# Nanobody variants against Rickettsia felis 6-carboxy-5,6,7,8-tetrahydropterin synthase

Target, 6-carboxy-5,6,7,8-tetrahydropterin synthase: MIKCTRRIEFDAGHRIIGHQNKCQFLHGHRYVLEIAIAANKTDKLGMVIDFGLIKDVAKKWIDENFDHSLILHQDDKEMGQQIENCTGQKIYYMQNNPTAENIATHLKNEIFPKLFVGQNFFVSNLKLYETPNCFVEV

Starting nanobody, numbered sequentially along the chain: QVQLVESGGGLVQAGGSLRLSCVVSGSTFSNGLFGWYRQAPGKQRELVAAIFLETFTNYVDSVKGRFTISKDNAKKTVYLQMNSLKPEDTADYFCNLQPGRYRGNDVWGQGTQVTVSS

Computed backbone of the complex, before any changes:
């Protein structure tokens, strides 16, 4: 099995509803996402995956949905709608609180399988860092 | 809220063609990640095609070259053109939207039945 890793960074704000005081306030991170791709064979150029494909698809999705945005629980729509009304910014709502684990799980189980359906590779692992030294792995 | 309504299913002979439509009500159409899923009787629902930003399309191997996913932003409609249909393609077909910003959870349509007779 051959593995390839792609690193994508984005800035996003979030909060966790129903948690301790710090976590329930809006705050932001420079997130780092590491996408591990695995395949059993290479293409005709001897490569596991075209670097352009990973960059174009995954990065574009992150740029359109997460980068420079707020990531909120769907039950946090009242606050999200007030922010949107004031600034015009777009907000990404999740079914669960946007913890690093839930964000990574959402990408691995819901987003990337659709983005990469039918490819001769699969996403084997995701790491999501909220700080340089703290990450979740799914 | 966002709603998806599928149409275009029906009975067709093997080798025939059908075009499924999925009309989307809501504001997140352009940035959404759309998929067509199918579920045969007694089988798990499977993703067969996906589209992002009109230009990133992917298909499972069993439908490559026969099915084409596309979207029309003006009509807020996602299509699945199904050619060279086989009895194995018989299933309920569901439109799915991961809406991107503003929407939260995936949205599912009610489905449309496709039956391919030999």
């Amino acid at each position: 099995m051959i593995k390839c890793t792609r690193r994508i960074e984005f800035d996003a704000g979030h909060r966790i509803i129903g948690h301790q005081n710090k976590c329930q306030f809006l705050h932001g991170h420079r997130y780092v996402l590491e996408i591990a791709i695995a395949a059993n064979k290479t293409d005709k150029l001897g490569m596991v995956i075209d670097f352009g494909l990973i960059k174009d698809v995954a990065k574009k999705w992150i740029d359109e949905n997460f980068d420079h945005s707020l990531i909120l629980h769907q039950d946090d729509k009242e606050m999200g709608q007030q922010i949107e009304n004031c600034t015009g910014q777009k907000i990404y709502y999740m079914q669960n609180n946007p913890t690093a684990e839930n964000i990574a799980t959402h990408l691995k189980n819901e987003i990337f399988p659709k983005l990469f359906v039918g490819q001769n590779f699969f996403v084997s692992n995701l790491k999501l860092y909220e700080t340089p030294n703290c990450f979740v792995e799914v | 809220q966002v709603q998806l309504v599928e149409s275009g299913g029906g009975l067709v002979q093997a080798g025939g063609s059908l075009r499924l439509s999925c009309v989307v009500s809501g504001s997140t159409f352009s940035n959404g990640l759309f998929g067509w899923y199918r579920q045969a009787p007694g089988k798990q629902r499977e993703l067969v095609a996906a589209i992002f930003l009109e230009t990133f399309t992917n298909y499972v191997d069993s439908v490559k070259g026969r099915f084409t996913i596309s979207k029309d932003n003006a009509k807020k409609t996602v299509y699945l053109q199904m050619n060279s249909l086989k009895p194995e393609d018989t299933a309920d077909y569901f439109c799915n939207l991961q809406p991107g910003r503003y929407r939260g959870n995936d949205v599912w349509g009610q489905g449309t039945q496709v039956t391919v007779s030999s």

All structures and binding effects described here were predicted by computation, and none was measured experimentally.

## 1. F52Y

In the starting design, F52 of the binder's CDR2 lay against the target's helical residues K60, W61, E64 and L115. With tyrosine there, predicted affinity was about the same, and the starting design remained the current lead. Y52 kept all those contacts except E64, suggesting that the ring did the work and the added hydroxyl brought no net benefit.

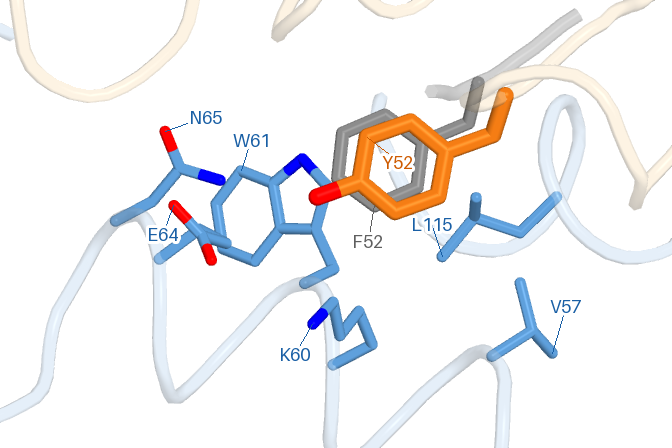
F52Y, with the old side chain in gray, the new one in orange, and target residues including K60, W61, E64 and L115 in blue. Throughout, dashed lines are the polar contacts of just the one model drawn; the discussion ignores those that don't recur across predictions.

## 2. F56I

Binder F56, also in CDR2, rested on target D56 and V57. The isoleucine variant was expected to be a stronger binder and became the current lead. I56 touched only V57. A smaller aliphatic side chain may have suited the valine while sparing the acidic D56 a nonpolar neighbor.

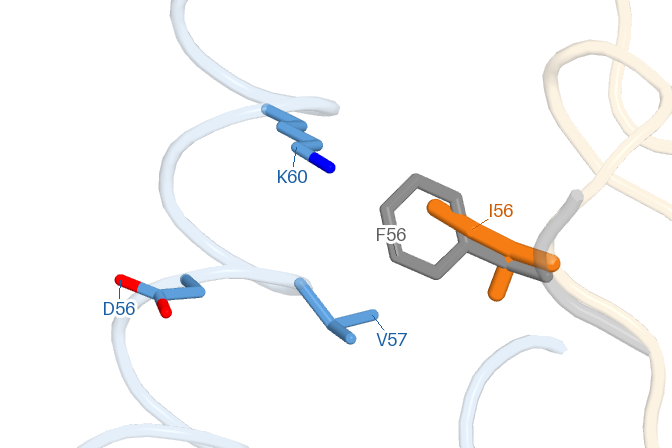
F56I beside target D56, V57 and K60.

## 3. G104P

In CDR3, binder G104 formed a backbone-to-backbone hydrogen bond with target Y93. Proline left predicted affinity essentially unchanged and was not kept.

P104 lost that bond but lay against target Q74, Y93, M94 and Q95, and its backbone bonded to Q95. Binder N58 gained contact with target Q119, and binder Q98 with target E110 and K114, while binder L33 left target I111. The gains and losses apparently balanced.

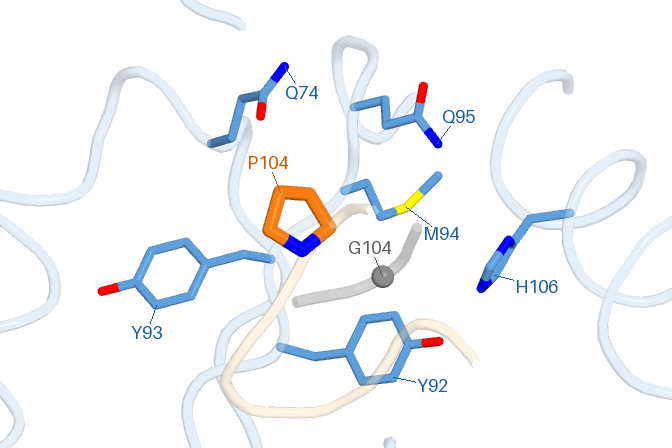
G104P with target Q74, Y93, M94 and Q95.

## 4. G100W

Binder G100 in CDR3 only grazed target N65 and Y92. Predicted affinity decreased with tryptophan, so glycine stayed.

W100 hydrogen-bonded to the backbone of target E64, a bond that binder R101 lost. The backbone pairing with target Y93 passed from binder G104 to Y102, which also met target Y92 and H106, and binder L33 left target I111. The bulky ring seemed to push the loop into a less favorable arrangement.

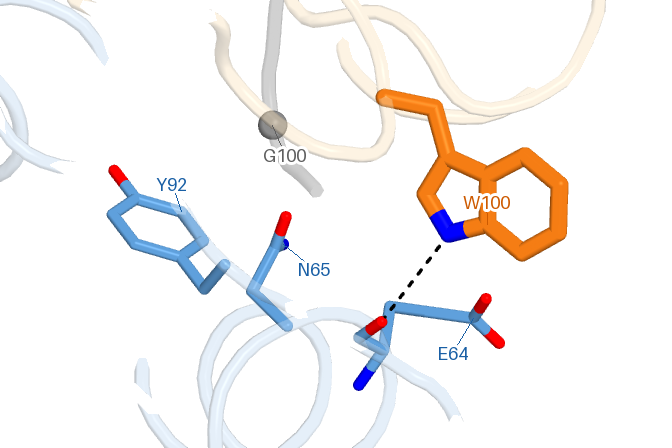
G100W near target E64, N65 and Y92.

## 5. G100M

The same glycine, at the edge of target N65 and Y92, was changed to methionine. Predicted affinity was far lower, and the variant was dropped. It could not be placed reliably on the target, so no contacts explained the loss. Together with G100W, it suggested that the loop needed glycine's small size or backbone freedom.

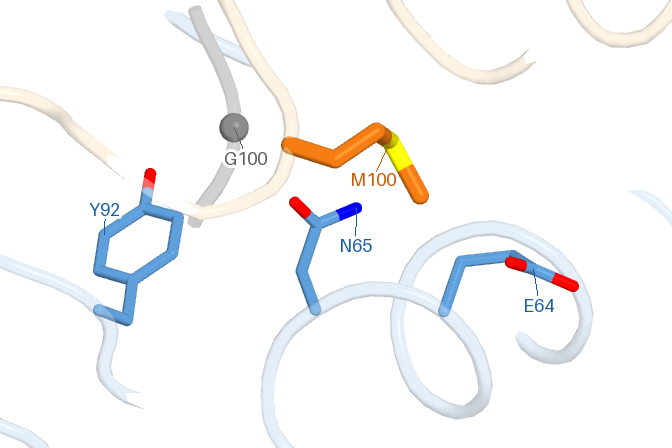
G100M near target E64, N65 and Y92.

## 6. N105D

Binder N105 in CDR3 leaned on target Q95 in the current lead. Aspartate made no appreciable difference to predicted affinity and was not carried forward. D105 kept the Q95 contact, although binder R101 lost its bond to the backbone of target E64. The position appeared to tolerate a negative charge on a side chain of similar shape.

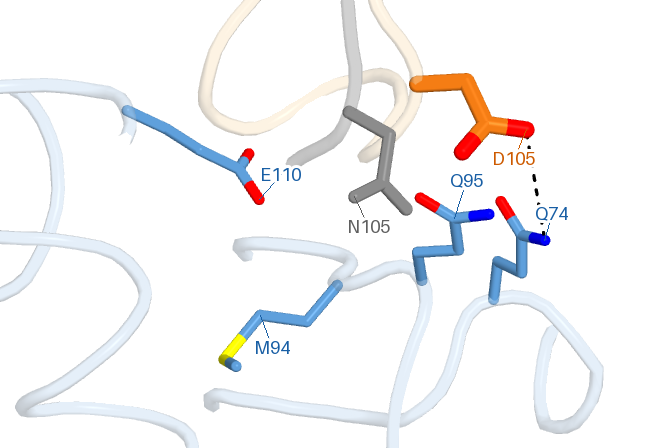
N105D with target Q74, M94, Q95 and E110.

## 7. A50W

Binder A50 in CDR2 sat against target K114. The tryptophan variant was expected to be a much weaker binder and was set aside. No dependable bound structure emerged. Because binder L33, L47, N96 and D106 also surrounded K114, there was probably no room for an indole ring.

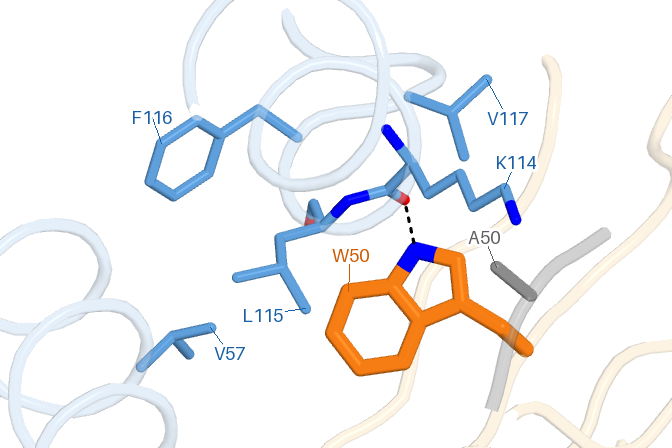
A50W beside target K114, L115, F116 and V117.

## 8. I56D

Binder I56 made a nonpolar contact with target V57. With aspartate in its place, predicted affinity was lower, and isoleucine was retained.

The new aspartate exchanged that contact for a salt bridge to target K60. At target Y93, binder R103 gained a contact and binder G104 lost its backbone bond. The ion pair probably did not repay the lost interactions and the cost of stripping water from a charged group.

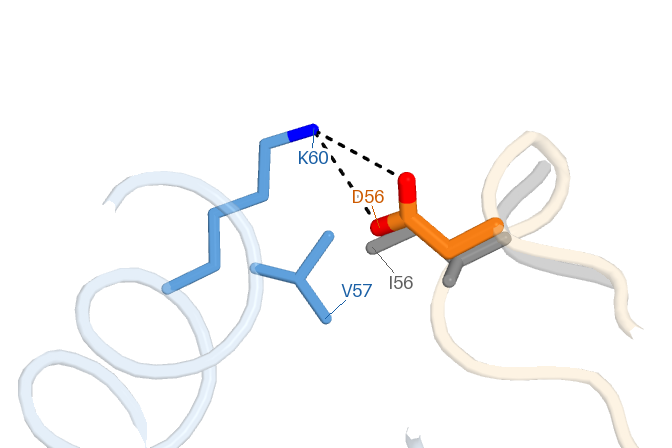
I56D with target V57 and K60.

## 9. N58I

Binder N58 in CDR2 hydrogen-bonded to the target's L115 backbone and to Q119, and touched V117. Substitution with isoleucine sharply decreased predicted affinity, leaving the current lead in place. The variant's binding geometry was uncertain, but an isoleucine side chain can make neither hydrogen bond, a likely cause of the loss.

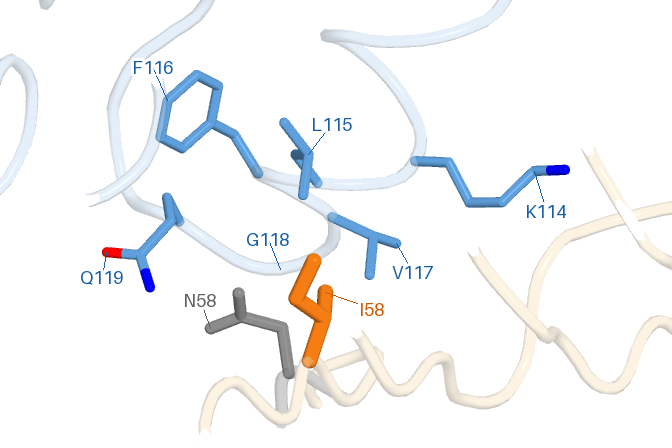
N58I overlaid on the earlier design's pose, with target L115, V117 and Q119.

## 10. F52M

Methionine replaced binder F52, whose ring contacted target K60, W61, E64 and L115. Predicted affinity was much lower, and the substitution was rejected. The complex could not be modelled with confidence. Methionine is hydrophobic, but its flexible chain may have been a poor replacement for a broad, flat ring.

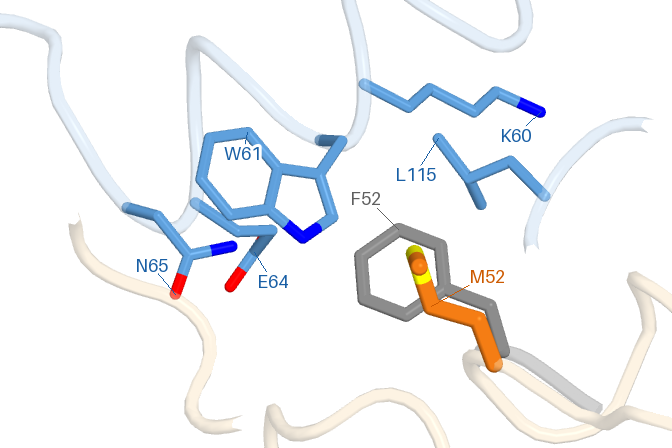
F52M overlaid on the earlier design's pose, with target K60, W61, E64 and L115.

## 11. F52E

Binder F52 was next changed to glutamate, within the same target patch of K60, W61, E64 and L115. This variant was expected to be a far weaker binder and was discarded. It had no trustworthy placement. Although K60 offered a positive partner, the substitution removed the ring and probably put a charge beside nonpolar W61 and L115 and acidic E64.

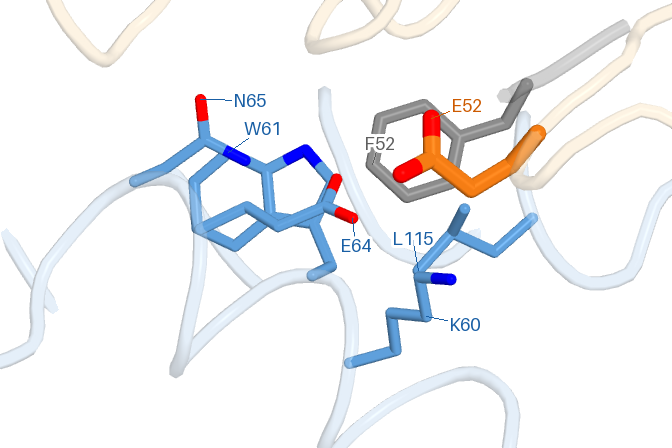
F52E among target K60, W61, E64 and L115.

## 12. F52I

Isoleucine was also tried in place of binder F52, facing target K60, W61, E64 and L115. Predicted affinity decreased steeply, and phenylalanine stayed. No reliable contacts could be read. Of the replacements tried here, only tyrosine preserved predicted affinity, which pointed to a need for aromatic shape beyond hydrophobicity alone.

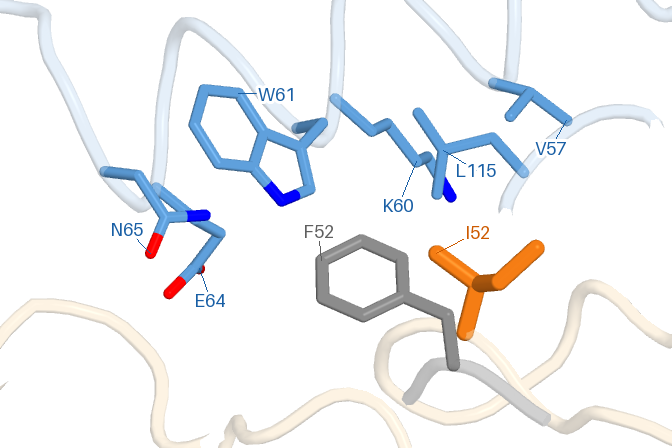
F52I among target V57, K60, W61, E64 and L115.

## 13. Y102V

In the current lead, binder Y102 of CDR3 made only glancing contact with target I91 and Y93. Valine greatly increased predicted affinity, and this variant became the current lead.

The V102 backbone hydrogen-bonded to target K77. Binder G100 took over the backbone pairing with target Y93 from binder G104, whose backbone now bonded to target Q74. Binder N58 also settled against target Q119. Removing a large, little-used ring seemed to let the loop reseat with better backbone hydrogen bonding.

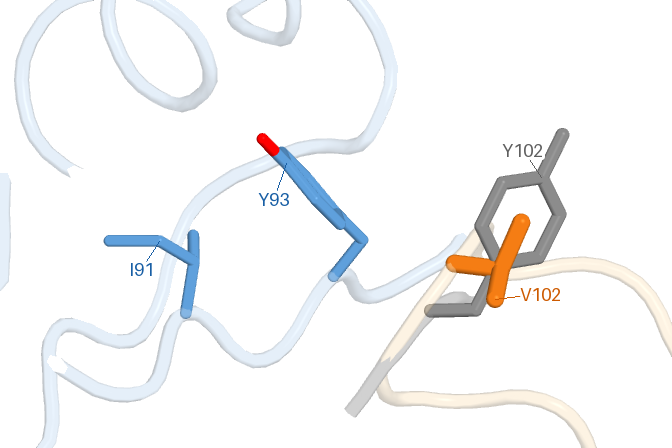
Y102V near target I91 and Y93.

## 14. G104P

Proline was tried again at binder G104, which now had a backbone hydrogen bond to target Q74. Predicted affinity was far lower than for the current lead, so glycine was kept.

P104 touched target Q74, Y93, M94 and Q95, as in variant 3, but made no hydrogen bond to either glutamine. The reseated loop may have depended on glycine's flexibility or its backbone NH, both absent in proline. A substitution that was neutral in one background had become costly in another.

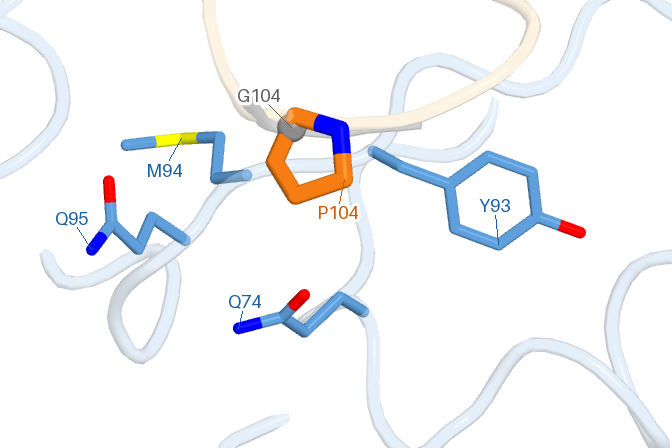
G104P beside target Q74, Y93, M94 and Q95.

## 15. N58W

Binder N58 lay against target V117 and Q119, with hydrogen bonds to Q119 and the L115 backbone. The tryptophan variant was expected to be a much weaker binder and was not retained. Its position on the target was unresolved. As with isoleucine, the likely problem was losing a compact amide that could reach both polar partners.

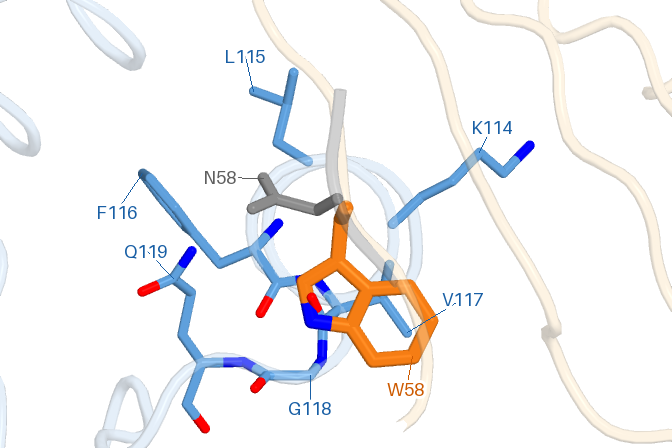
N58W overlaid on the earlier design's pose, with target L115, V117 and Q119.

## 16. Y59L

Binder Y59 in CDR2 just brushed target V117 and G118. Predicted affinity held roughly steady with leucine, and the current lead stood. L59 was similarly peripheral, so neither side chain seemed to contribute much to the interface.

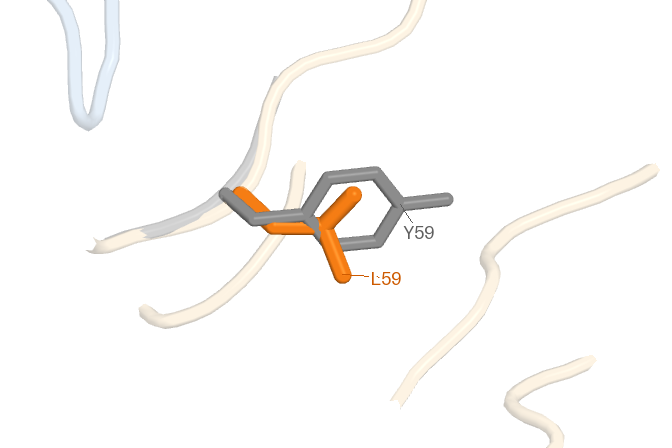
Y59L, with no target residue close enough to be drawn.

## 17. Q98A

Binder Q98 in CDR3 hydrogen-bonded to target Y92 and touched I111. Predicted affinity was higher with alanine, and the variant became the current lead.

A98 rested against target K114, while neighboring binder P99 gained a backbone hydrogen bond to target Y92 and a contact with target H106. The shorter side chain probably let the loop sit closer, with the backbone replacing the bond that glutamine had supplied.

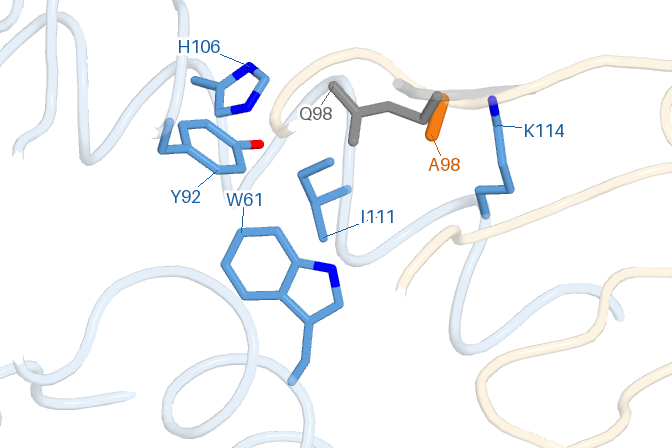
Q98A with target Y92, H106, I111 and K114.

## The final design and what the target favored

The best design carried F56I, Q98A and Y102V. It was expected to be a far stronger binder than the starting nanobody, and its interface was predicted with confidence.

Final sequence: QVQLVESGGGLVQAGGSLRLSCVVSGSTFSNGLFGWYRQAPGKQRELVAAIFLETITNYVDSVKGRFTISKDNAKKTVYLQMNSLKPEDTADYFCNLAPGRVRGNDVWGQGTQVTVSS

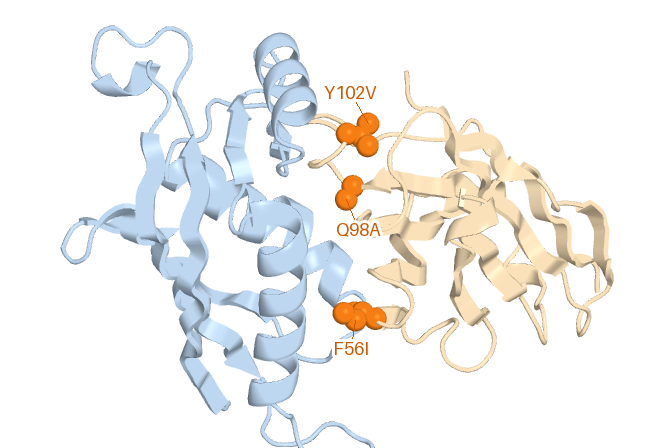
The whole final complex, with the target in pale blue, the binder in pale orange and the side chains that differ from the start as orange spheres.

In CDR2, the predictions favored an aromatic ring at binder position 52 against target K60, W61, E64 and L115, and an aliphatic side chain at 56 against target V57. At 58 they favored asparagine, bonded to the target's L115 backbone and Q119.

Target K114 was a hub, enclosed by binder L33, Y37, L47, A50 and A98, with a hydrogen bond from N96 and a salt bridge from D106. Of these positions, only 50 and 98 were varied, and alanine was preferred at both.

In CDR3, the predictions favored small side chains that appeared to bring the binder's backbone to target Y92, Y93 and K77: alanine at 98, glycine at 100 and valine at 102, with glycine at 104 once that valine was present. Positions 59 and 105 each tolerated the one substitution tried.

The predictions argued against nonaromatic residues at 52, bulk at 50 or 100, hydrophobic replacements at 58, aspartate at 56 despite its salt bridge, and proline at 104 alongside V102.